Mutating a nanobody against a C-type lectin domain protein

The starting design is a 113-residue nanobody that sits against its target, a C-type lectin domain-containing protein from Pancrustacea, using all three CDRs and part of the framework. Nothing here is measured: every structure and every effect on binding is a prediction.

Target: MRTLAALVLLTAYHASPGKTECGNCVDESLPELNKYSMPIFKFKEKKYYLGIFFKANWFRASQYCRYHGMHLASISSQEENDKLEETIRNYGYSYEHFWVSGTDLAEEGQFFWMSTGRPITFTNWNVGEPNNFKYENGEEENCLELWDRDGKGLKWNDSACSFETYFVCEATP

Starting nanobody: EVQLVESGGGVVQPGGSLRLSCVASRITGLRAYSAWYRQTPGNQRDWLATIDRSGKSYYADSVKGRFTVSRDNAKNTVYLQMNSLRPEDTALYYCRDEHRSYWGQGTLVTVSS

Predicted complex (target, then binder):
Amino acid sequence: MRTLAALVLLTAYHASPGKTECGNCVDESLPELNKYSMPIFKFKEKKYYLGIFFKANWFRASQYCRYHGMHLASISSQEENDKLEETIRNYGYSYEHFWVSGTDLAEEGQFFWMSTGRPITFTNWNVGEPNNFKYENGEEENCLELWDRDGKGLKWNDSACSFETYFVCEATP
Amino acid sequence: EVQLVESGGGVVQPGGSLRLSCVASRITGLRAYSAWYRQTPGNQRDWLATIDRSGKSYYADSVKGRFTVSRDNAKNTVYLQMNSLRPEDTALYYCRDEHRSYWGQGTLVTVSS
């Protein structure tokens, strides 16, 4: 008797769900990439893509990078940070925000590079960051962005993972 | 959707002062980071000042000491106090919600004798 009621309920759920709002869906909202139109650059052995054609939250940006055989970037040195800053400036995006793979979602205050699993050893935080600000809806700042906050260069900030901004993908070797 | 509305622009003499206001139509538009930019014809928008989540402020060198950004969270309003205005401060002034990328329509400031 209980199994028959469950089967009726499961049958009612076979209707395809409608997609009314899916700004983070990989397949429908993301532009097709090709090398002739792409902001691709290199630093040493690393190859990058600047995601400047649309904004995404940290999860969607991560999904986009992975869908295209890349991942959100990690930053291991000041030289690498400087190359990113130079490239972002040359594209005219100096005061914009860019997601990278850093997060402390697993344990508050313990940032690591989600894309590689490596601990963060080089840091370039804006002064006073990370501060894990709590918004009134209870959301905290668990994701790492690049931002020239005060005109003193491209540095790091923790931000709410739900915020939509530009991003940096890094190719996997 | 968030709409940002700037006001307080106008014509002022060199050395004068103006206070710009930026009001958000919804509460989420100004609580994270708010910033002021300006634009002259034929140029990109220039960053002027930012106020962060804790109320700390940051300024471009061109306006440091003359401009002050502040925020009243209860009113969903960000202010730009502009003192010692110069003819080169003539521009359209915009406020921005940095992480949600909302812009106001702009308010014109003209500094002329």

Numbering runs sequentially along each chain, with no antibody scheme. The binder's CDR1 lies against target Y135, F163 and the strand residue W147. CDR2 reaches the target loops around E129 and R149, CDR3 meets target K55, E96 and H97, and the framework leans on target Y95. Each variant mutates the running best, which at first is this design.

1. The mutations are Y to W at position 33 (CDR1) and S to G at position 101 (CDR3). Binder Y33 rests on target W147 and hydrogen bonds to N157, while binder S101 hydrogen bonds to target K55. This variant is predicted to perform worse than the running best. It has no reliable pose, so blaming the larger ring or the lost hydroxyls would be a guess.

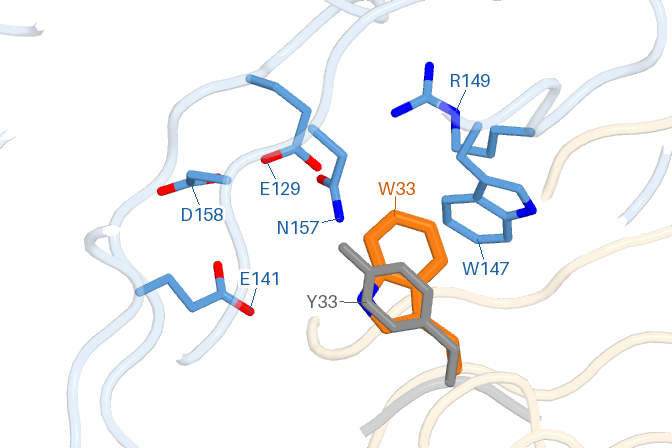
Y to W at position 33 near target E129, W147, R149 and N157, with the old side chain gray, the new one orange and target residues blue. Only one of the repeated predictions is pictured each time, with dashes for its possible hydrogen bonds; the text follows the consensus of the predictions, so the two can differ.

2. The same binder residues, which contact target W147, N157 and K55, now take charges: Y to R at position 33 and S to D at position 101. As modeled, the pair appears to impair binding severely. An aspartate might seem a natural partner for target K55, but the placement is too uncertain to say what either side chain does.

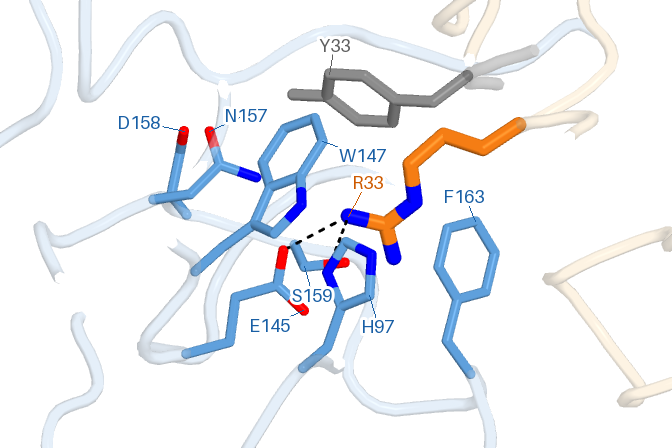
Y to R at position 33, with target H97, E145, W147 and N157.

3. This variant has G to S at position 29 (CDR1) and R to Y at position 53 (CDR2). The glycine has no lasting contact, while the arginine forms salt bridges with target E129 and E141 and also touches N131, F133, Y135 and D158. The pair seems to enhance predicted affinity and becomes the running best. Binder S29 hydrogen bonds to target E136, and binder Y53 lies against target N131 and F133. Binder Y33 also gains target R149 and loses its bond to N157. Exposed salt bridges often earn little once shed water is paid for, so a ring may suit this spot better, though either mutation could be responsible.

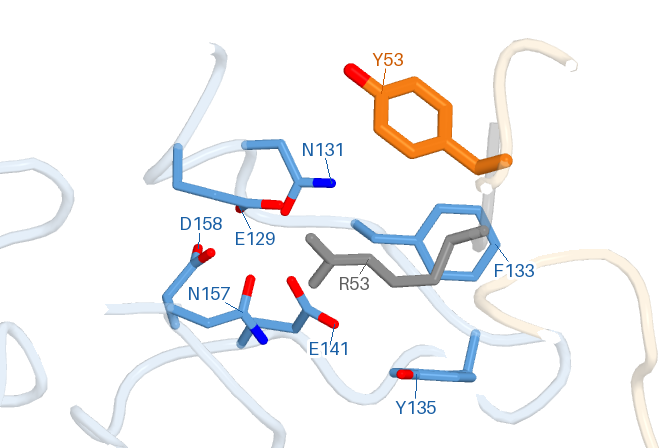
R to Y at position 53, with target E129, N131, F133 and E141.

4. Next are Y to V at position 33 and R to K at position 96 (CDR3). Binder Y33 now hydrogen bonds to target E129 and lies against W147 and R149. Binder R96 pairs with target E96, close to the like charge of K55. The modeled complex appears less stable than the running best. The lysine keeps the salt bridge, but the valine retains only target W147. That shorter reach may contribute, although the two effects cannot be separated.

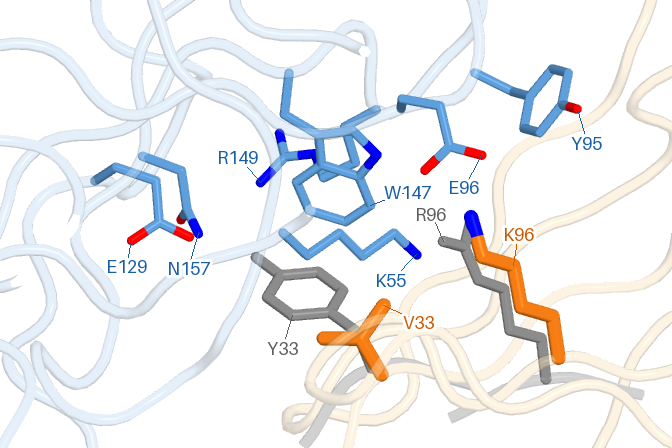
Y to V at position 33 and R to K at position 96, with target E96, E129, W147 and R149.

5. Here we have R to N at position 31 (CDR1) and S to A at position 57 (CDR2). The arginine forms a salt bridge with target E136, and the serine has no regular partner. This variant is predicted to outperform the running best, and both mutations are kept. Binder N31 only grazes target F133 and Y135, and binder A57 stays clear of the target. The contacts do not explain the gain, but they suggest the salt bridge is dispensable.

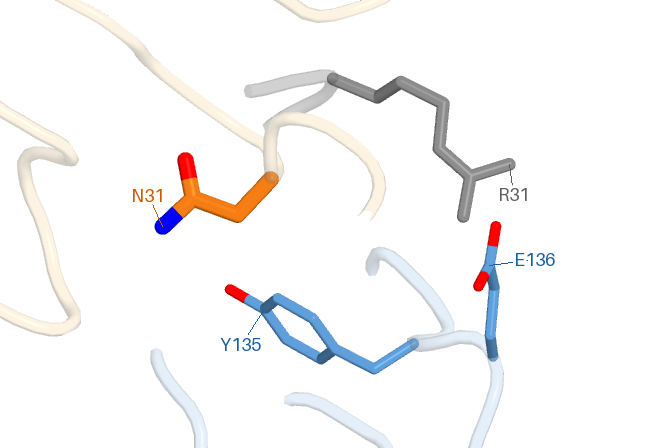
R to N at position 31, with target Y135 and E136.

6. The mutations are Y to S at position 33 and R to L at position 100 (CDR3). The tyrosine spans target E129, W147 and R149, and the arginine rests on target F163. In the model, binding appears badly impaired. The serine just brushes target W147, and the leucine finds no consistent partner. Thinner coverage of both aromatic residues is a plausible cause.

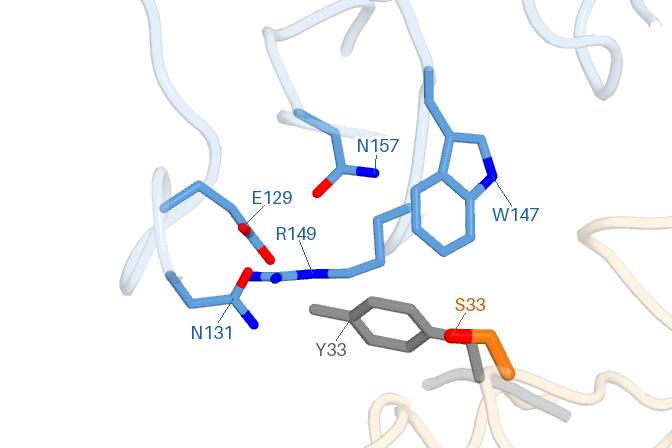
Y to S at position 33, with target E129, W147 and R149.

7. This variant combines N to Q at position 31 with S to A at position 101. The asparagine lightly touches target F133 and Y135, and the serine hydrogen bonds to target K55. Predicted affinity falls sharply. The glutamine remains peripheral, the alanine cannot make the hydrogen bond, and binder T50 and H99 both lose target W147. The missing hydroxyl may unsettle CDR3, though the glutamine could share the blame.

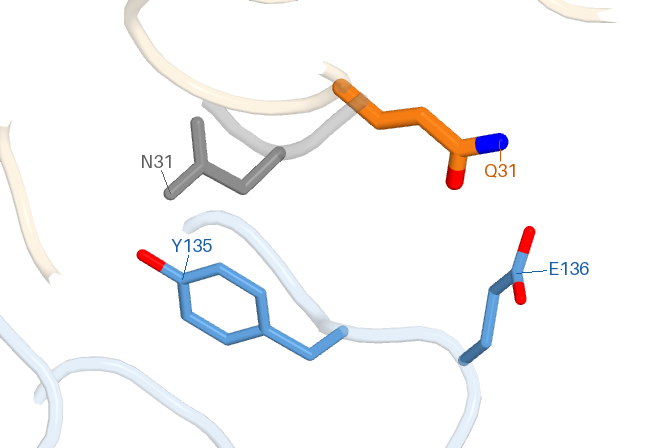
N to Q at position 31, with target Y135 and E136.

8. The single mutation is H to P at position 99 (CDR3). The histidine touches target H97, W147 and F163 and hydrogen bonds to E145 and N157. Carrying proline, the modeled complex appears more stable, making this the running best. Of those partners, the proline keeps only F163. It may hold the loop in a suitable shape, or spare the cost of burying a polar ring.

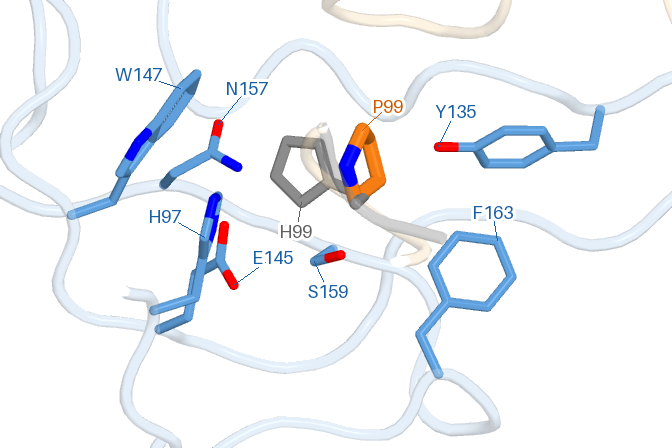
H to P at position 99, with target H97, E145, W147, N157 and F163.

9. Both mutations are in CDR1: S to K at position 29 and Y to T at position 33. The serine by now only skims target E136, while the tyrosine still engages target E129, W147 and R149. The variant is predicted to perform on par with the running best and is not kept. The threonine holds only target W147, but the lysine lies against target E136 and bonds to it through its own backbone. Binder A32 and P99 also gain target Y135. These gains may offset the lost tyrosine contacts.

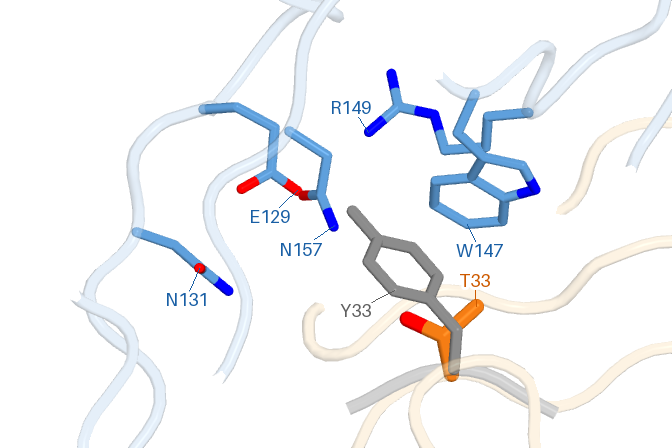
Y to T at position 33, with target E129, W147 and R149.

10. Now comes Y to S at position 59 (CDR2), where the ring has only marginal contact with target D150. Modeled binding appears essentially unaffected, and the running best stands. The serine is just as marginal, suggesting that the ring adds little to the interface.

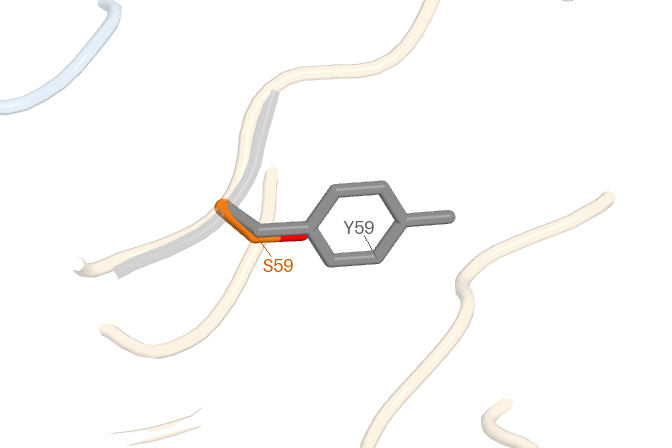
Y to S at position 59, with no target residue near enough to draw.

11. The mutation is R to Y at position 100, where the arginine now lies across target Y135 and F163. It seems to diminish predicted affinity. The tyrosine keeps only F163, and binder Q44, in the framework, loses its hydrogen bond to the backbone of target G92. A long, flexible side chain probably fits against these rings better than tyrosine or the earlier leucine.

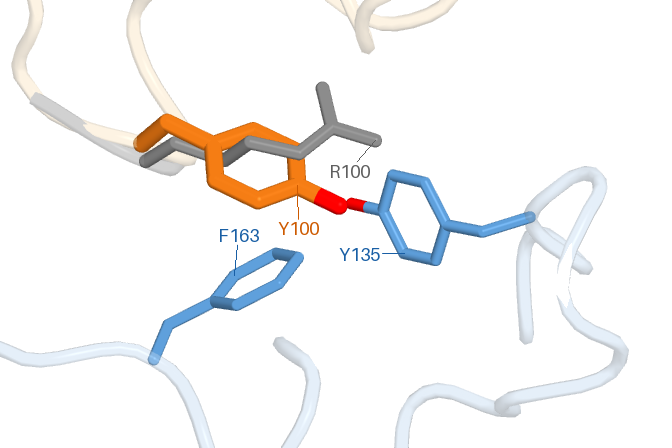
R to Y at position 100, with target Y135 and F163.

12. In CDR2, this variant has T to W at position 50 and Y to F at position 53, which touch target W147 and F133 respectively. The modeled complex appears much less stable than the running best. The phenylalanine keeps F133, while the tryptophan trades W147 for target R149, bonding to its backbone. The indole may be too bulky to sit where threonine does, although the lost tyrosine hydroxyl could also matter.

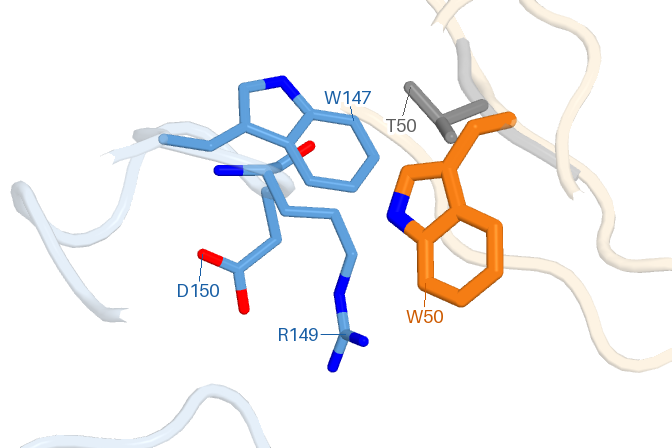
T to W at position 50, with target W147, R149 and D150.

13. In CDR3, the mutations are R to Y at position 96 and E to D at position 98. The arginine pairs with target E96, and the glutamate hydrogen bonds to target H97 and rests on W147. This variant is predicted to perform far worse than the running best, and no trustworthy pose emerges. Tyrosine cannot form the salt bridge and aspartate has less reach, so either could plausibly loosen the loop's hold.

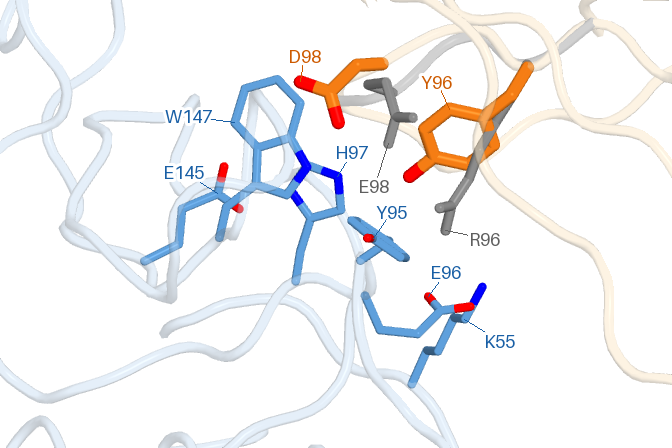
R to Y at position 96 and E to D at position 98, laid onto the earlier design's pose, with target K55, E96, H97 and W147.

14. Two earlier mutations come together: Y to R at position 33 and R to K at position 96. The tyrosine contacts target E129, W147 and R149, and the arginine pairs with target E96. As modeled, they appear to impair binding. Binder R33 keeps target W147 and reaches Y135, N157 and E141, forming a salt bridge with the last, but binder K96 loses its own salt bridge. The new contacts apparently fail to repay those given up.

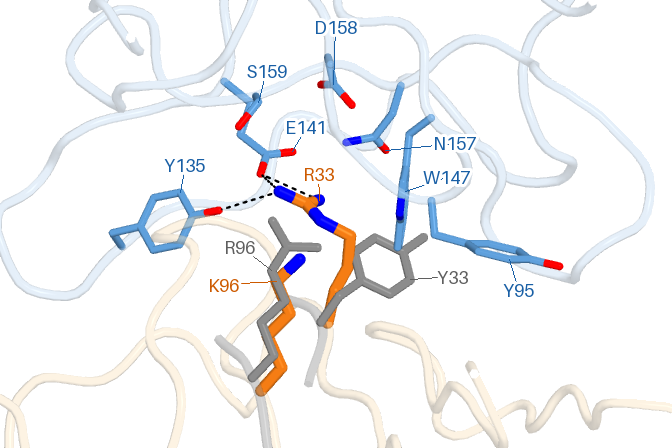
Y to R at position 33 and R to K at position 96, with target Y95, Y135, E141 and W147.

15. The mutation is Y to N at position 59, again replacing the ring that skims target D150. It seems to leave predicted affinity intact and is not kept. The asparagine makes the same faint contact, and binder L30 picks up target F133 and Y135 without evident benefit. As with serine, the position looks tolerant.

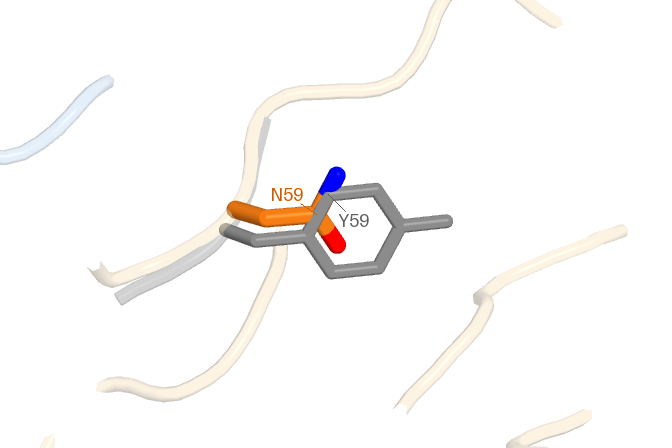
Y to N at position 59, where no target residue lies close enough to show.

16. This variant has N to M at position 31 and E to Y at position 98. The asparagine grazes target F133 and Y135, and the glutamate engages target H97 and W147. The modeled complex appears far less stable than the running best. The methionine has no persistent contact, while the tyrosine hydrogen bonds to target E145, N157 and S159. However, positions 98 and 50 lose target W147, binder R100 loses target Y135, and binder Q44 loses target G92. The ring may win its bonds by displacing the rest of the interface, though the methionine is not cleared.

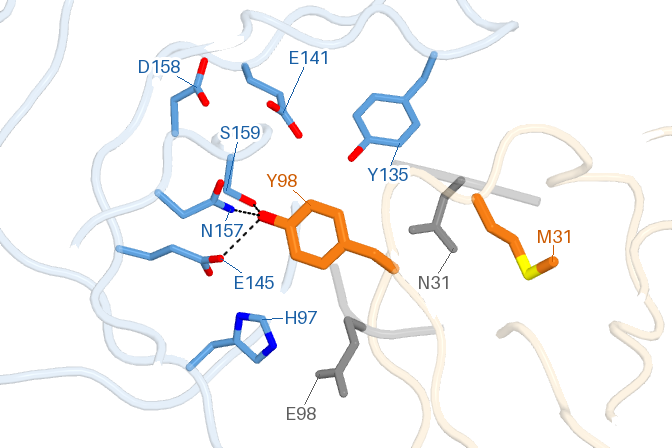
E to Y at position 98 and N to M at position 31, with target H97, Y135, E145, N157 and S159.

The best design overall is variant 8, which carries S29, N31, Y53, A57 and P99. It is predicted to bind far better than the start, and its interface is modeled with confidence.

Final nanobody: EVQLVESGGGVVQPGGSLRLSCVASRITSLNAYSAWYRQTPGNQRDWLATIDYSGKAYYADSVKGRFTVSRDNAKNTVYLQMNSLRPEDTALYYCRDEPRSYWGQGTLVTVSS

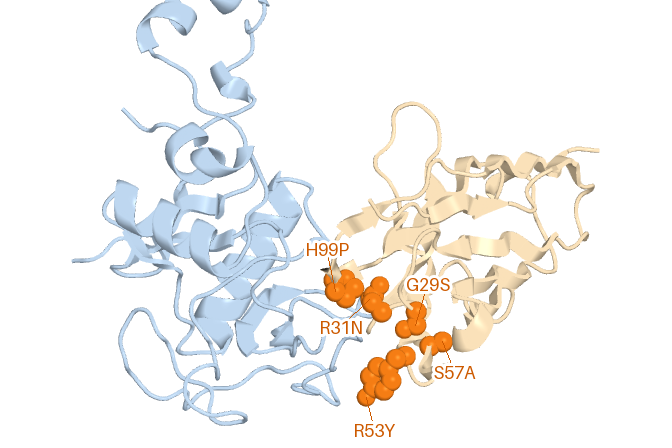
The whole final complex, with the target pale blue, the binder pale orange and side chains that differ from the start as orange spheres.

The predictions favor a binder that covers this target's exposed aromatic residues. Binder Y33, T50 and E98 surround target W147, binder A32 and Y53 meet target F133, and binder P99 and R100 cover target F163, with R100 also reaching Y135. Binder W47 and Y58 add rings against target Y95, R149 and D150. The clearest evidence comes from single mutations, which favor proline over histidine at 99 and arginine over tyrosine at 100, and leave 59 fairly free.

The favored polar anchors are binder R96 for target E96, a glutamate at 98 for target H97, and a hydroxyl at 101 for target K55, with binder Q44 bonding to the backbone of target G92. Every variant altering 96, 98 or 101 fares worse, though always with a second mutation. Tyrosine is the safest choice at 33, where only threonine, paired with lysine at 29, matches it.

The predictions argue, again from paired mutations, against bulk at 50 or 98 and against lengthening N31. They also discourage chasing salt bridges and hydrogen bonds for their own sake, since every improvement here gives some up.